Engineer: The target is NADH-quinone oxidoreductase from Chloroflexota, possibly just one domain of it.

Target sequence: MSVVIHSRSLYQVAEFLKNTPGLDFDYLTNLAAVDYLDYFEVVYHLVSLKHNHSLVLKTRCYDRDKPVVPSVVSLWRAADFQEREAYDLMGIVFQGHPNLKRLLLWEGFVGHPLRRDYL

Starting minibinder: DDAEERRIARRLIDFARAFLEAHADDDDPDALEFVVVAYEGGRERPLAILRRRGNRVEVFEELQ

Here is the predicted structure of the unmutated complex.
Amino acid sequence: MSVVIHSRSLYQVAEFLKNTPGLDFDYLTNLAAVDYLDYFEVVYHLVSLKHNHSLVLKTRCYDRDKPVVPSVVSLWRAADFQEREAYDLMGIVFQGHPNLKRLLLWEGFVGHPLRRDYL
Amino acid sequence: DDAEERRIARRLIDFARAFLEAHADDDDPDALEFVVVAYEGGRERPLAILRRRGNRVEVFEELQ
Repeated sequence: MSVVIHSRSLYQVAEFLKNTPGLDFDYLTNLAAVDYLDYFEVVYHLVSLKHNHSLVLKTRCYDRDKPVVPSVVSLWRAADFQEREAYDLMGIVFQGHPNLKRLLLWEGFVGHPLRRDYL
Repeated sequence: DDAEERRIARRLIDFARAFLEAHADDDDPDALEFVVVAYEGGRERPLAILRRRGNRVEVFEELQ
């Protein structure tokens, strides 16, 4: 199952999924950004080992010039480098990330090379 | 498992309703919105859309 949540509510839903007894999504196994041209989508693969269930959480950014979503690093430390990777390659800002800097490209590099409109 | 997915979806819908009701903030020009979807045959099908407009929570469910 996947769930699409408005980015303004992403953090509250993520916190609910992690902290609610019976859900207990303690593990972020993957975080990826996808460029659909009409919008960016951030995809979170969540797992509960305690309950042996999984969920794909998604949020969408329609502003290609200033794409922003809340950071989930406070919920899952595994998000740290994956949010930085998405920022570096797609230009998505993760609001509240403690150290949002380019990971793979140098600071003077112009653009975000995994965007479909980069060329 | 469809039954487990429906249980998770129900809990999310109940959370979204309670959250929107508890955060009755009239200053937000865009209401808080939760969209719960399932994917069938490569298509999105909304199971529920919850939206707060002023003092009301609008709920559109197709979970059943």

How does the design sit?

Analyst: Its first helix lays I8, L12 and F15 across a largely hydrophobic target patch that includes M1, V3, V13, F16, L17 and L23. Its first strand runs alongside, with F34 against the target's I5, S9 and V13. All structures and binding changes here are computed predictions, not measurements.

Engineer: What does A31P do in the opening round?

Analyst: Predicted affinity is essentially unchanged. This binder loop position has no steady target contact as alanine, and proline only grazes the target's H6. The starting design remains the incumbent, our best so far.

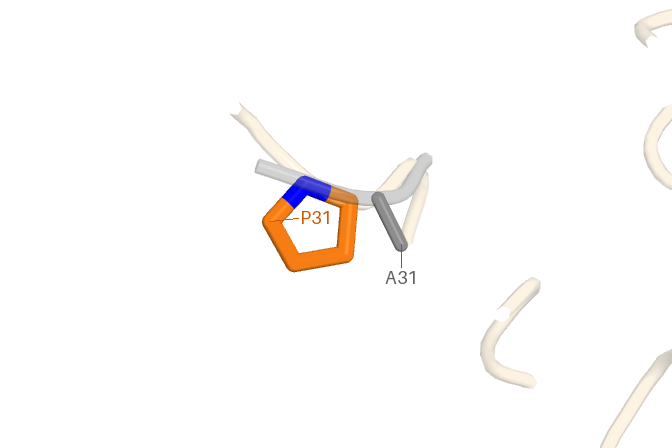
A31P, with no target residue near enough to draw; close-ups show old side chains in gray, new ones in orange and target residues in blue. The close-ups each come from a single predicted structure, whose polar contacts are dashed; the description keeps to bonds found in a majority of the models.

Engineer: And D28S, in the same loop?

Analyst: Predicted affinity holds level, so it is not adopted. The aspartate only brushes the target's R8, suggesting little to lose, though the variant's placement is uncertain.

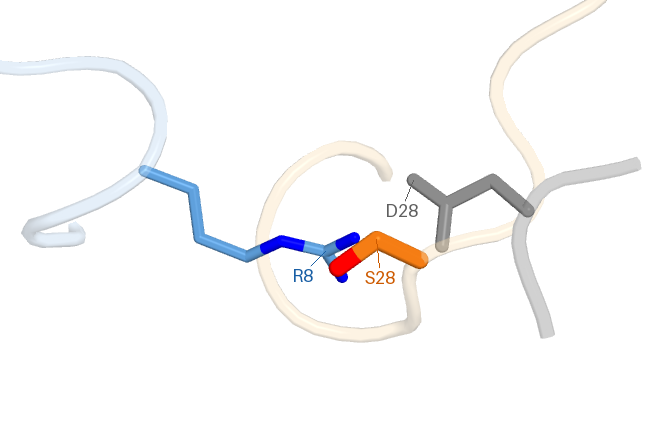
D28S beside the target's R8, with the variant laid onto the earlier pose.

Engineer: What about F34I/V37S, on the first strand?

Analyst: The modelled interface improves, making this the incumbent. I34 keeps the packing on the target's I5 but gives up S9 and V13, while S37 gains a backbone-to-backbone hydrogen bond with the target's S2. Binder Y39 also reaches target M1 and V56, and binder E44 hydrogen-bonds to S2. The strands may pair more snugly, but neither change can be credited alone.

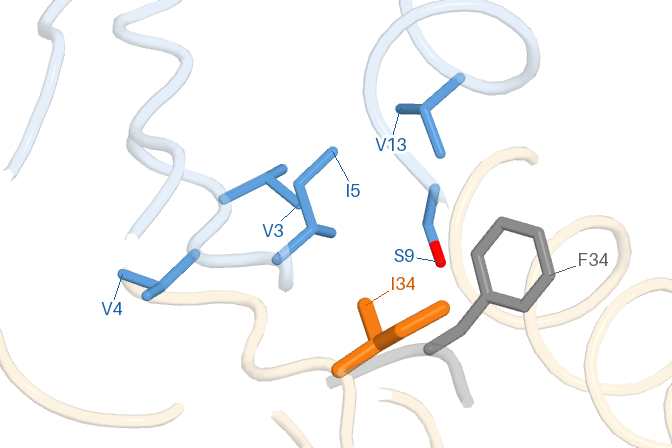
F34I among the target's V3, I5, S9 and V13.

Engineer: How does L12Y fare on the helix?

Analyst: Predicted affinity falls, so leucine stays. It packs against the target's F16 and L17, where a larger ring with a polar hydroxyl may not fit. The variant has no reliable pose to confirm that.

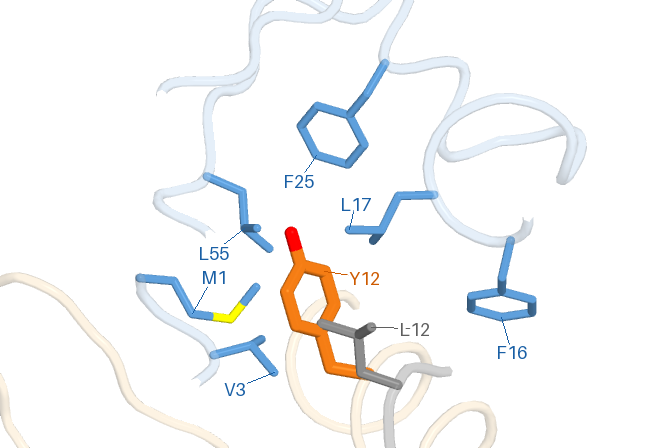
L12Y laid onto the earlier pose, near the target's V3, F16 and L17.

Engineer: Suppose we combine F15S/I34F/V35A.

Analyst: The modelled interface deteriorates sharply, and the set is dropped. In the incumbent, F15 covers the target's Q12, V13 and F16, I34 meets its I5, and V35 pairs with its V4 backbone. The new contacts are unresolved; losing the helix's aromatic packing is one plausible cause.

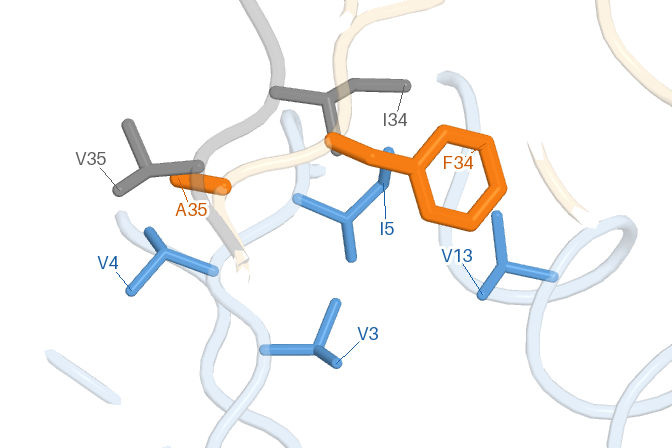
I34F/V35A near the target's V3, V4, I5 and V13.

Engineer: What happens with R11E/L12D/F19W?

Analyst: Predicted affinity is far lower, so none is kept. Binder R11 hydrogen-bonds to the target's P21 backbone, and F19 rests on its S9 and Q12. Putting aspartate where L12 meets the hydrophobic patch is likely costly, but with three changes and no dependable pose, that is an inference.

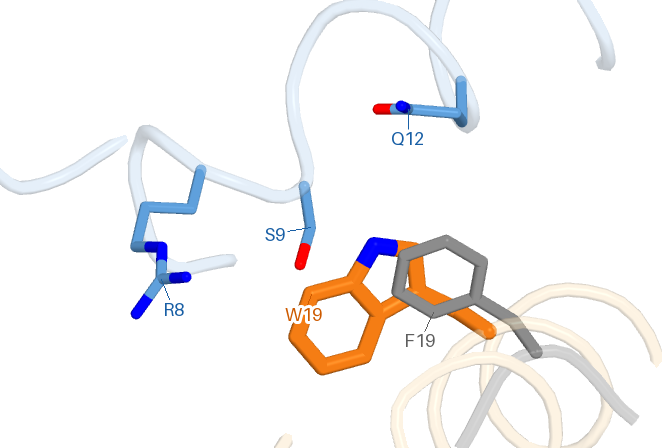
F19W laid onto the earlier pose, beside the target's R8, S9 and Q12.

Engineer: And F15S by itself?

Analyst: It is predicted to diminish binding, and F15 stays. The variant cannot be placed confidently, but a small polar serine presumably cannot replace the ring's cover over target Q12, V13 and F16. The drop is smaller than with I34F/V35A added, so that pair seems to cost something too.

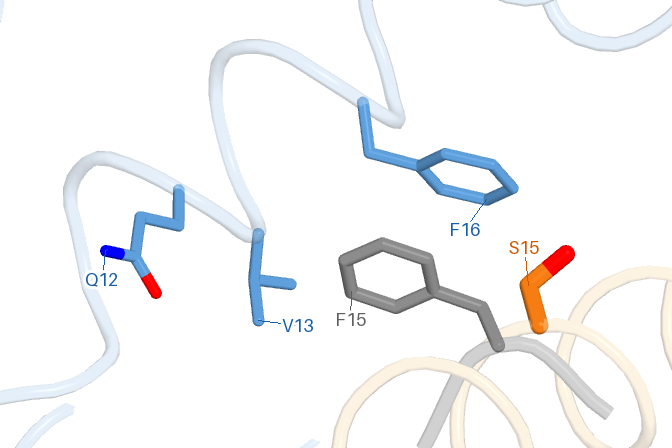
F15S facing the target's Q12, V13 and F16.

Engineer: Does the charge reversal E33K matter?

Analyst: Predicted affinity hardly moves, and the incumbent stands. Either side chain on this binder strand just skims the target's V4 and I5, with lysine also skimming H6. Such slight contact probably explains the indifference to charge.

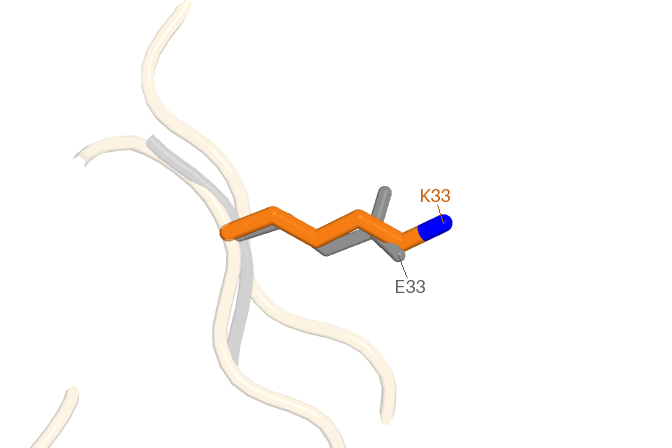
E33K, with no target residue near enough to draw.

Engineer: Where does I8R/A31K leave us?

Analyst: Predicted affinity falls steeply, so the incumbent is unchanged. Binder I8 nestles among the target's M1, L23 and H53, while A31 now lies against its H6. Burying arginine's charge in place of I8 looks the likelier problem, though the pose is uncertain and the changes are not separated.

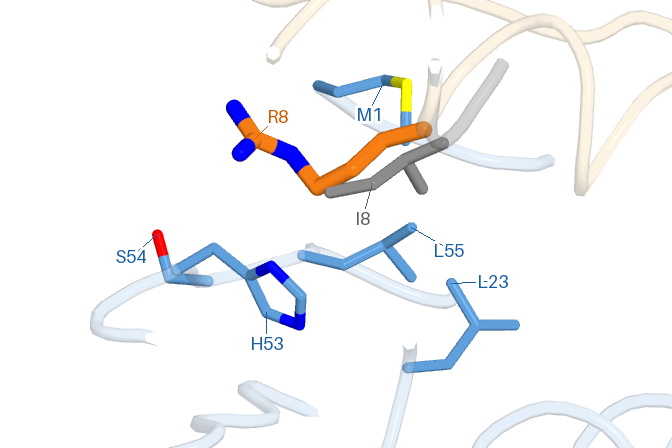
I8R laid onto the earlier pose, among the target's M1, L23 and H53.

Engineer: How about A9P/F15L/D30S?

Analyst: The modelled interface deteriorates badly, and all three are discarded. Binder A9 has little target contact, but proline can break a helix. Leucine offers less surface than F15, and serine replaces a loop aspartate lying against the target's Y62. Without a trustworthy pose, any could contribute.

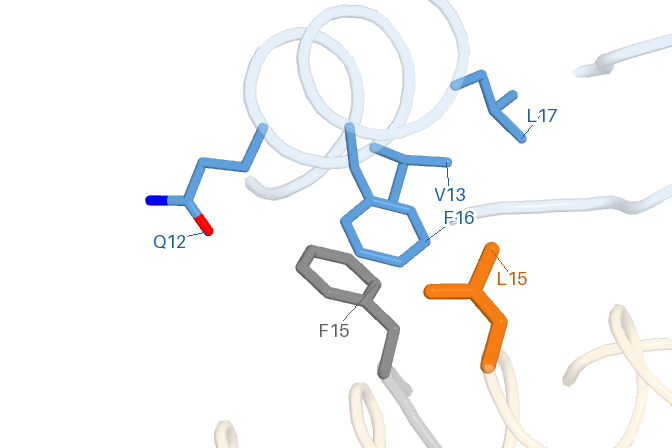
F15L near the target's Q12, V13, F16 and L17.

Engineer: What comes of E4K/E5K/Y39R?

Analyst: Predicted affinity is lower, so we pass on it. Binder position 4 trades its hydrogen bond and packing with the target's H53 for a hydrogen bond to the H51 backbone. K5 loses the glutamate's bond to the target's M1 backbone, and R39 loses the tyrosine's packing on M1, S2 and V56. The grip around the target's N-terminus appears to loosen.

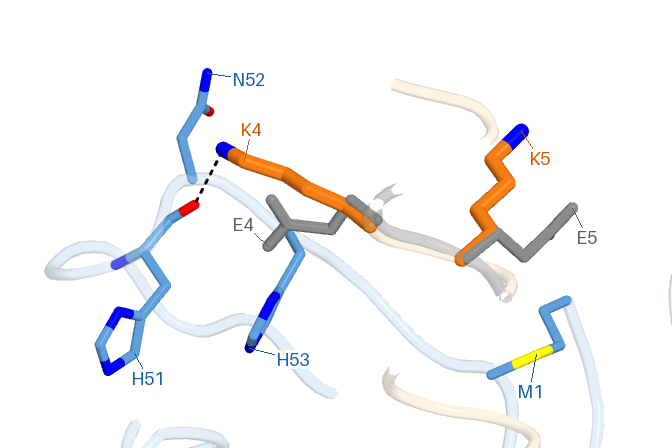
E4K/E5K near the target's M1, H51 and H53.

Engineer: And E5K alone?

Analyst: Predicted affinity falls, and glutamate is retained. It packs against the target's M1 and hydrogen-bonds to that backbone. Lysine cannot accept such a bond and may be repelled by the positive N-terminus, although its position is unclear.

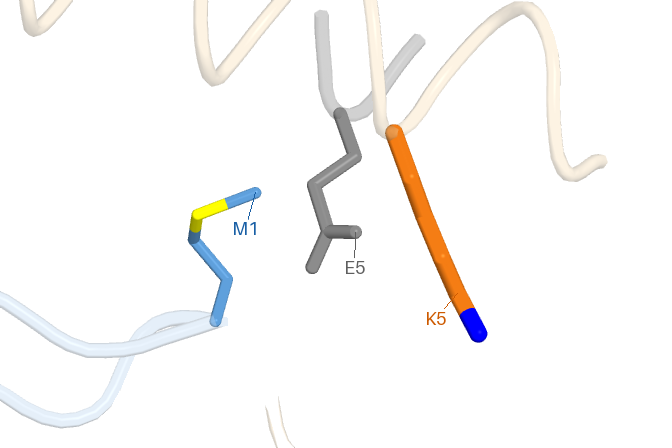
E5K beside the target's M1.

Engineer: What does F15N/A38L give?

Analyst: The pair is predicted to diminish binding greatly and is set aside. Polar asparagine replaces the ring lying on target V13 and F16, while leucine adds bulk where binder A38 scarcely reaches target M1. Lost packing would fit the F15S result, but no pose is firm and A38L may contribute.

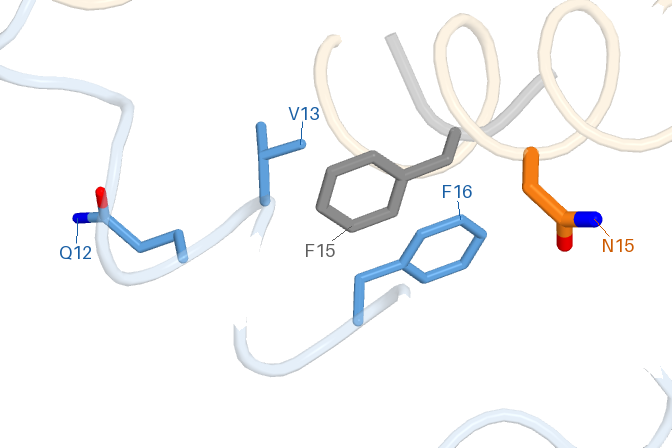
F15N facing the target's Q12, V13 and F16.

Engineer: Consider E4R/I34N.

Analyst: The modelled interface deteriorates, so neither carries forward. The changes remove the glutamate bonded to the target's H53 and put a polar amide where isoleucine meets its I5. Either could hurt, and the new contacts cannot be read reliably.

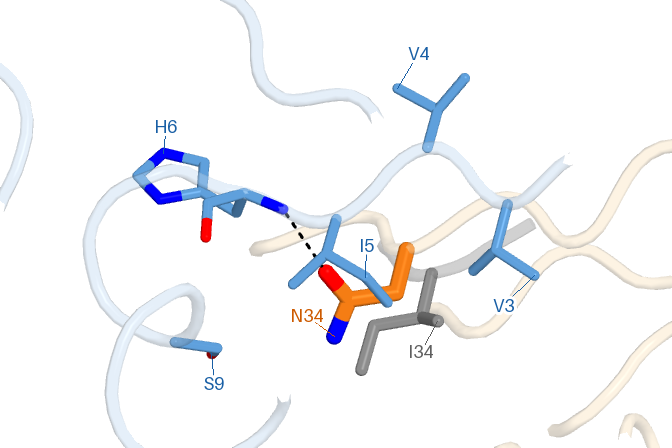
I34N near the target's V3, V4, I5 and H6.

Engineer: What does L12I do?

Analyst: Predicted affinity rises, and it joins the incumbent. The side chain keeps its contact with the target's L17 but now packs on V3 instead of F16. Isoleucine is the same size as leucine but branches nearer the backbone. Taken with the tyrosine result, this suggests the site favors a compact hydrophobic shape.

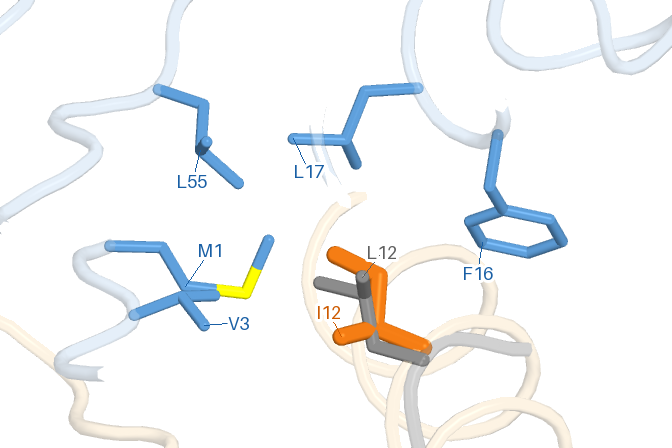
L12I among the target's V3, F16 and L17.

Engineer: And its neighbor, with R11M?

Analyst: This is predicted to boost binding, so it is kept. Arginine's hydrogen bond to the target's P21 backbone gives way to methionine packing on G22 and L23, and binder R7 settles against G22 too. A flexible nonpolar chain seems to suit this target loop better than a charged one.

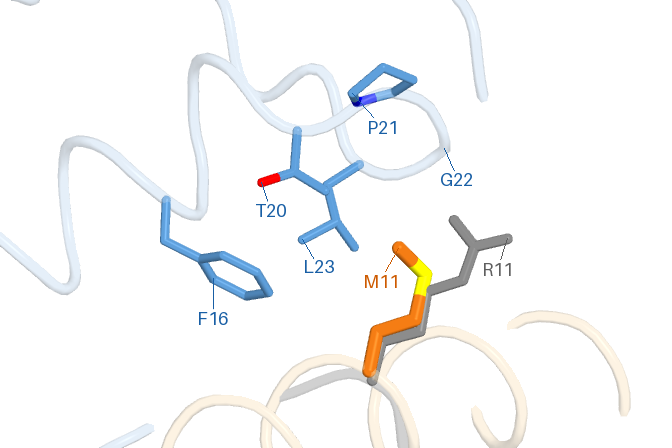
R11M beside the target's P21, G22 and L23.

Engineer: How does F19L/H23K/L32E turn out?

Analyst: Predicted affinity is higher, giving a new incumbent. Binder L19 keeps the contact with target Q12 but loses S9. Positions 23 and 32, previously without steady contacts, both hydrogen-bond to that S9, and binder E32 and D30 form salt bridges with the target's R8. This polar network plausibly outweighs the positive K23 sitting near R8, though no single change is isolated.

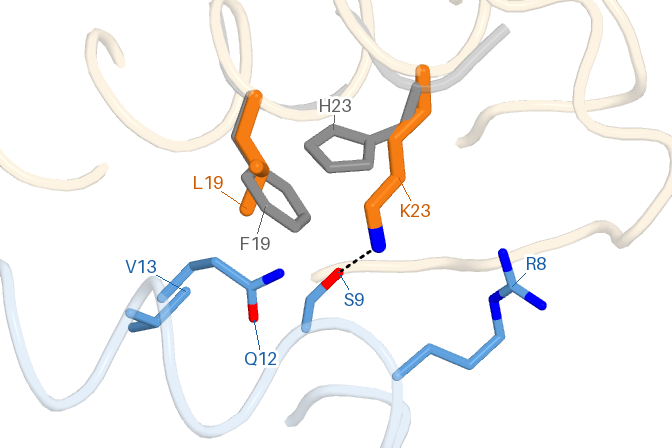
F19L/H23K near the target's R8, S9 and Q12.

Engineer: What about V36I?

Analyst: Predicted affinity is about the same, so valine stays. Isoleucine keeps this strand position's packing on the target's V3 and adds M1. The extra contact brings no evident gain, and the contacts do not say why.

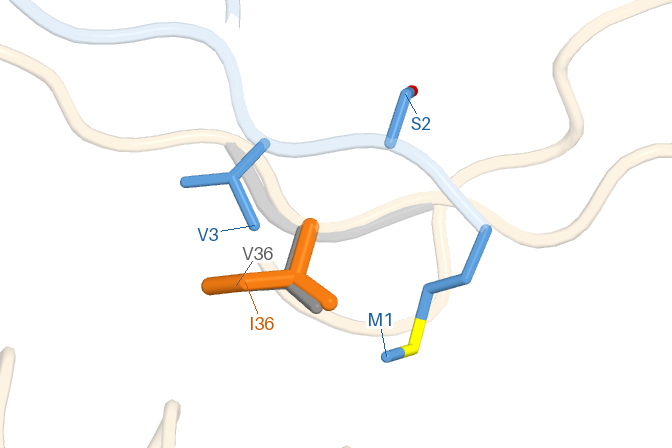
V36I beside the target's M1, S2 and V3.

Engineer: Which design comes out best overall?

Analyst: The one carrying R11M/L12I/F19L/H23K/L32E/F34I/V37S. Its predicted affinity is far higher than the starting design's, and its interface is modelled with confidence.

Final sequence: DDAEERRIARMIIDFARALLEAKADDDDPDAEEIVVSAYEGGRERPLAILRRRGNRVEVFEELQ

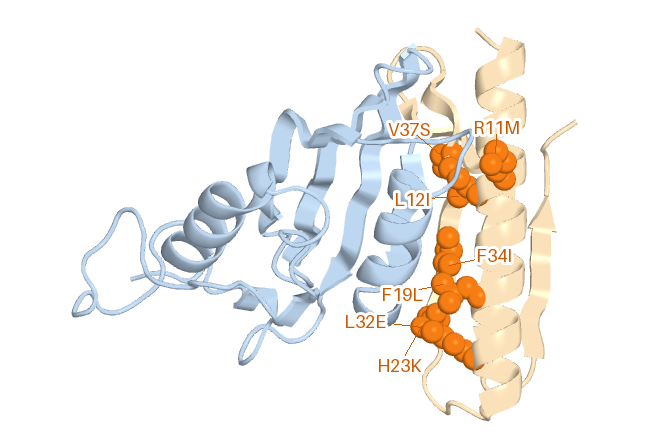
The whole final complex, with the target pale blue, the binder pale orange and side chains that differ from the start as orange spheres.

Engineer: So what does this target want from a binder?

Analyst: The predictions favor a hydrophobic helix face: isoleucine at 8 against target M1 and L23, methionine at 11 on L23, isoleucine at 12 on V3 and L17, and phenylalanine at 15 over Q12, V13 and F16. Beside it, they favor a strand whose positions 35 and 37 pair with the target's V4 and S2 backbone, with I34, V36 and Y39 supplying packing. At the rim, binder D28, D30 and E32 form salt bridges with the target's R8, though that support comes from a combined change. Glutamate is preferred at binder position 5.

They argue against tyrosine at 12, serine at 15 and lysine at 5. Less certainly, since those changes come in groups, they also disfavor charges at 8 or 12, proline within the helix and a polar side chain at 34.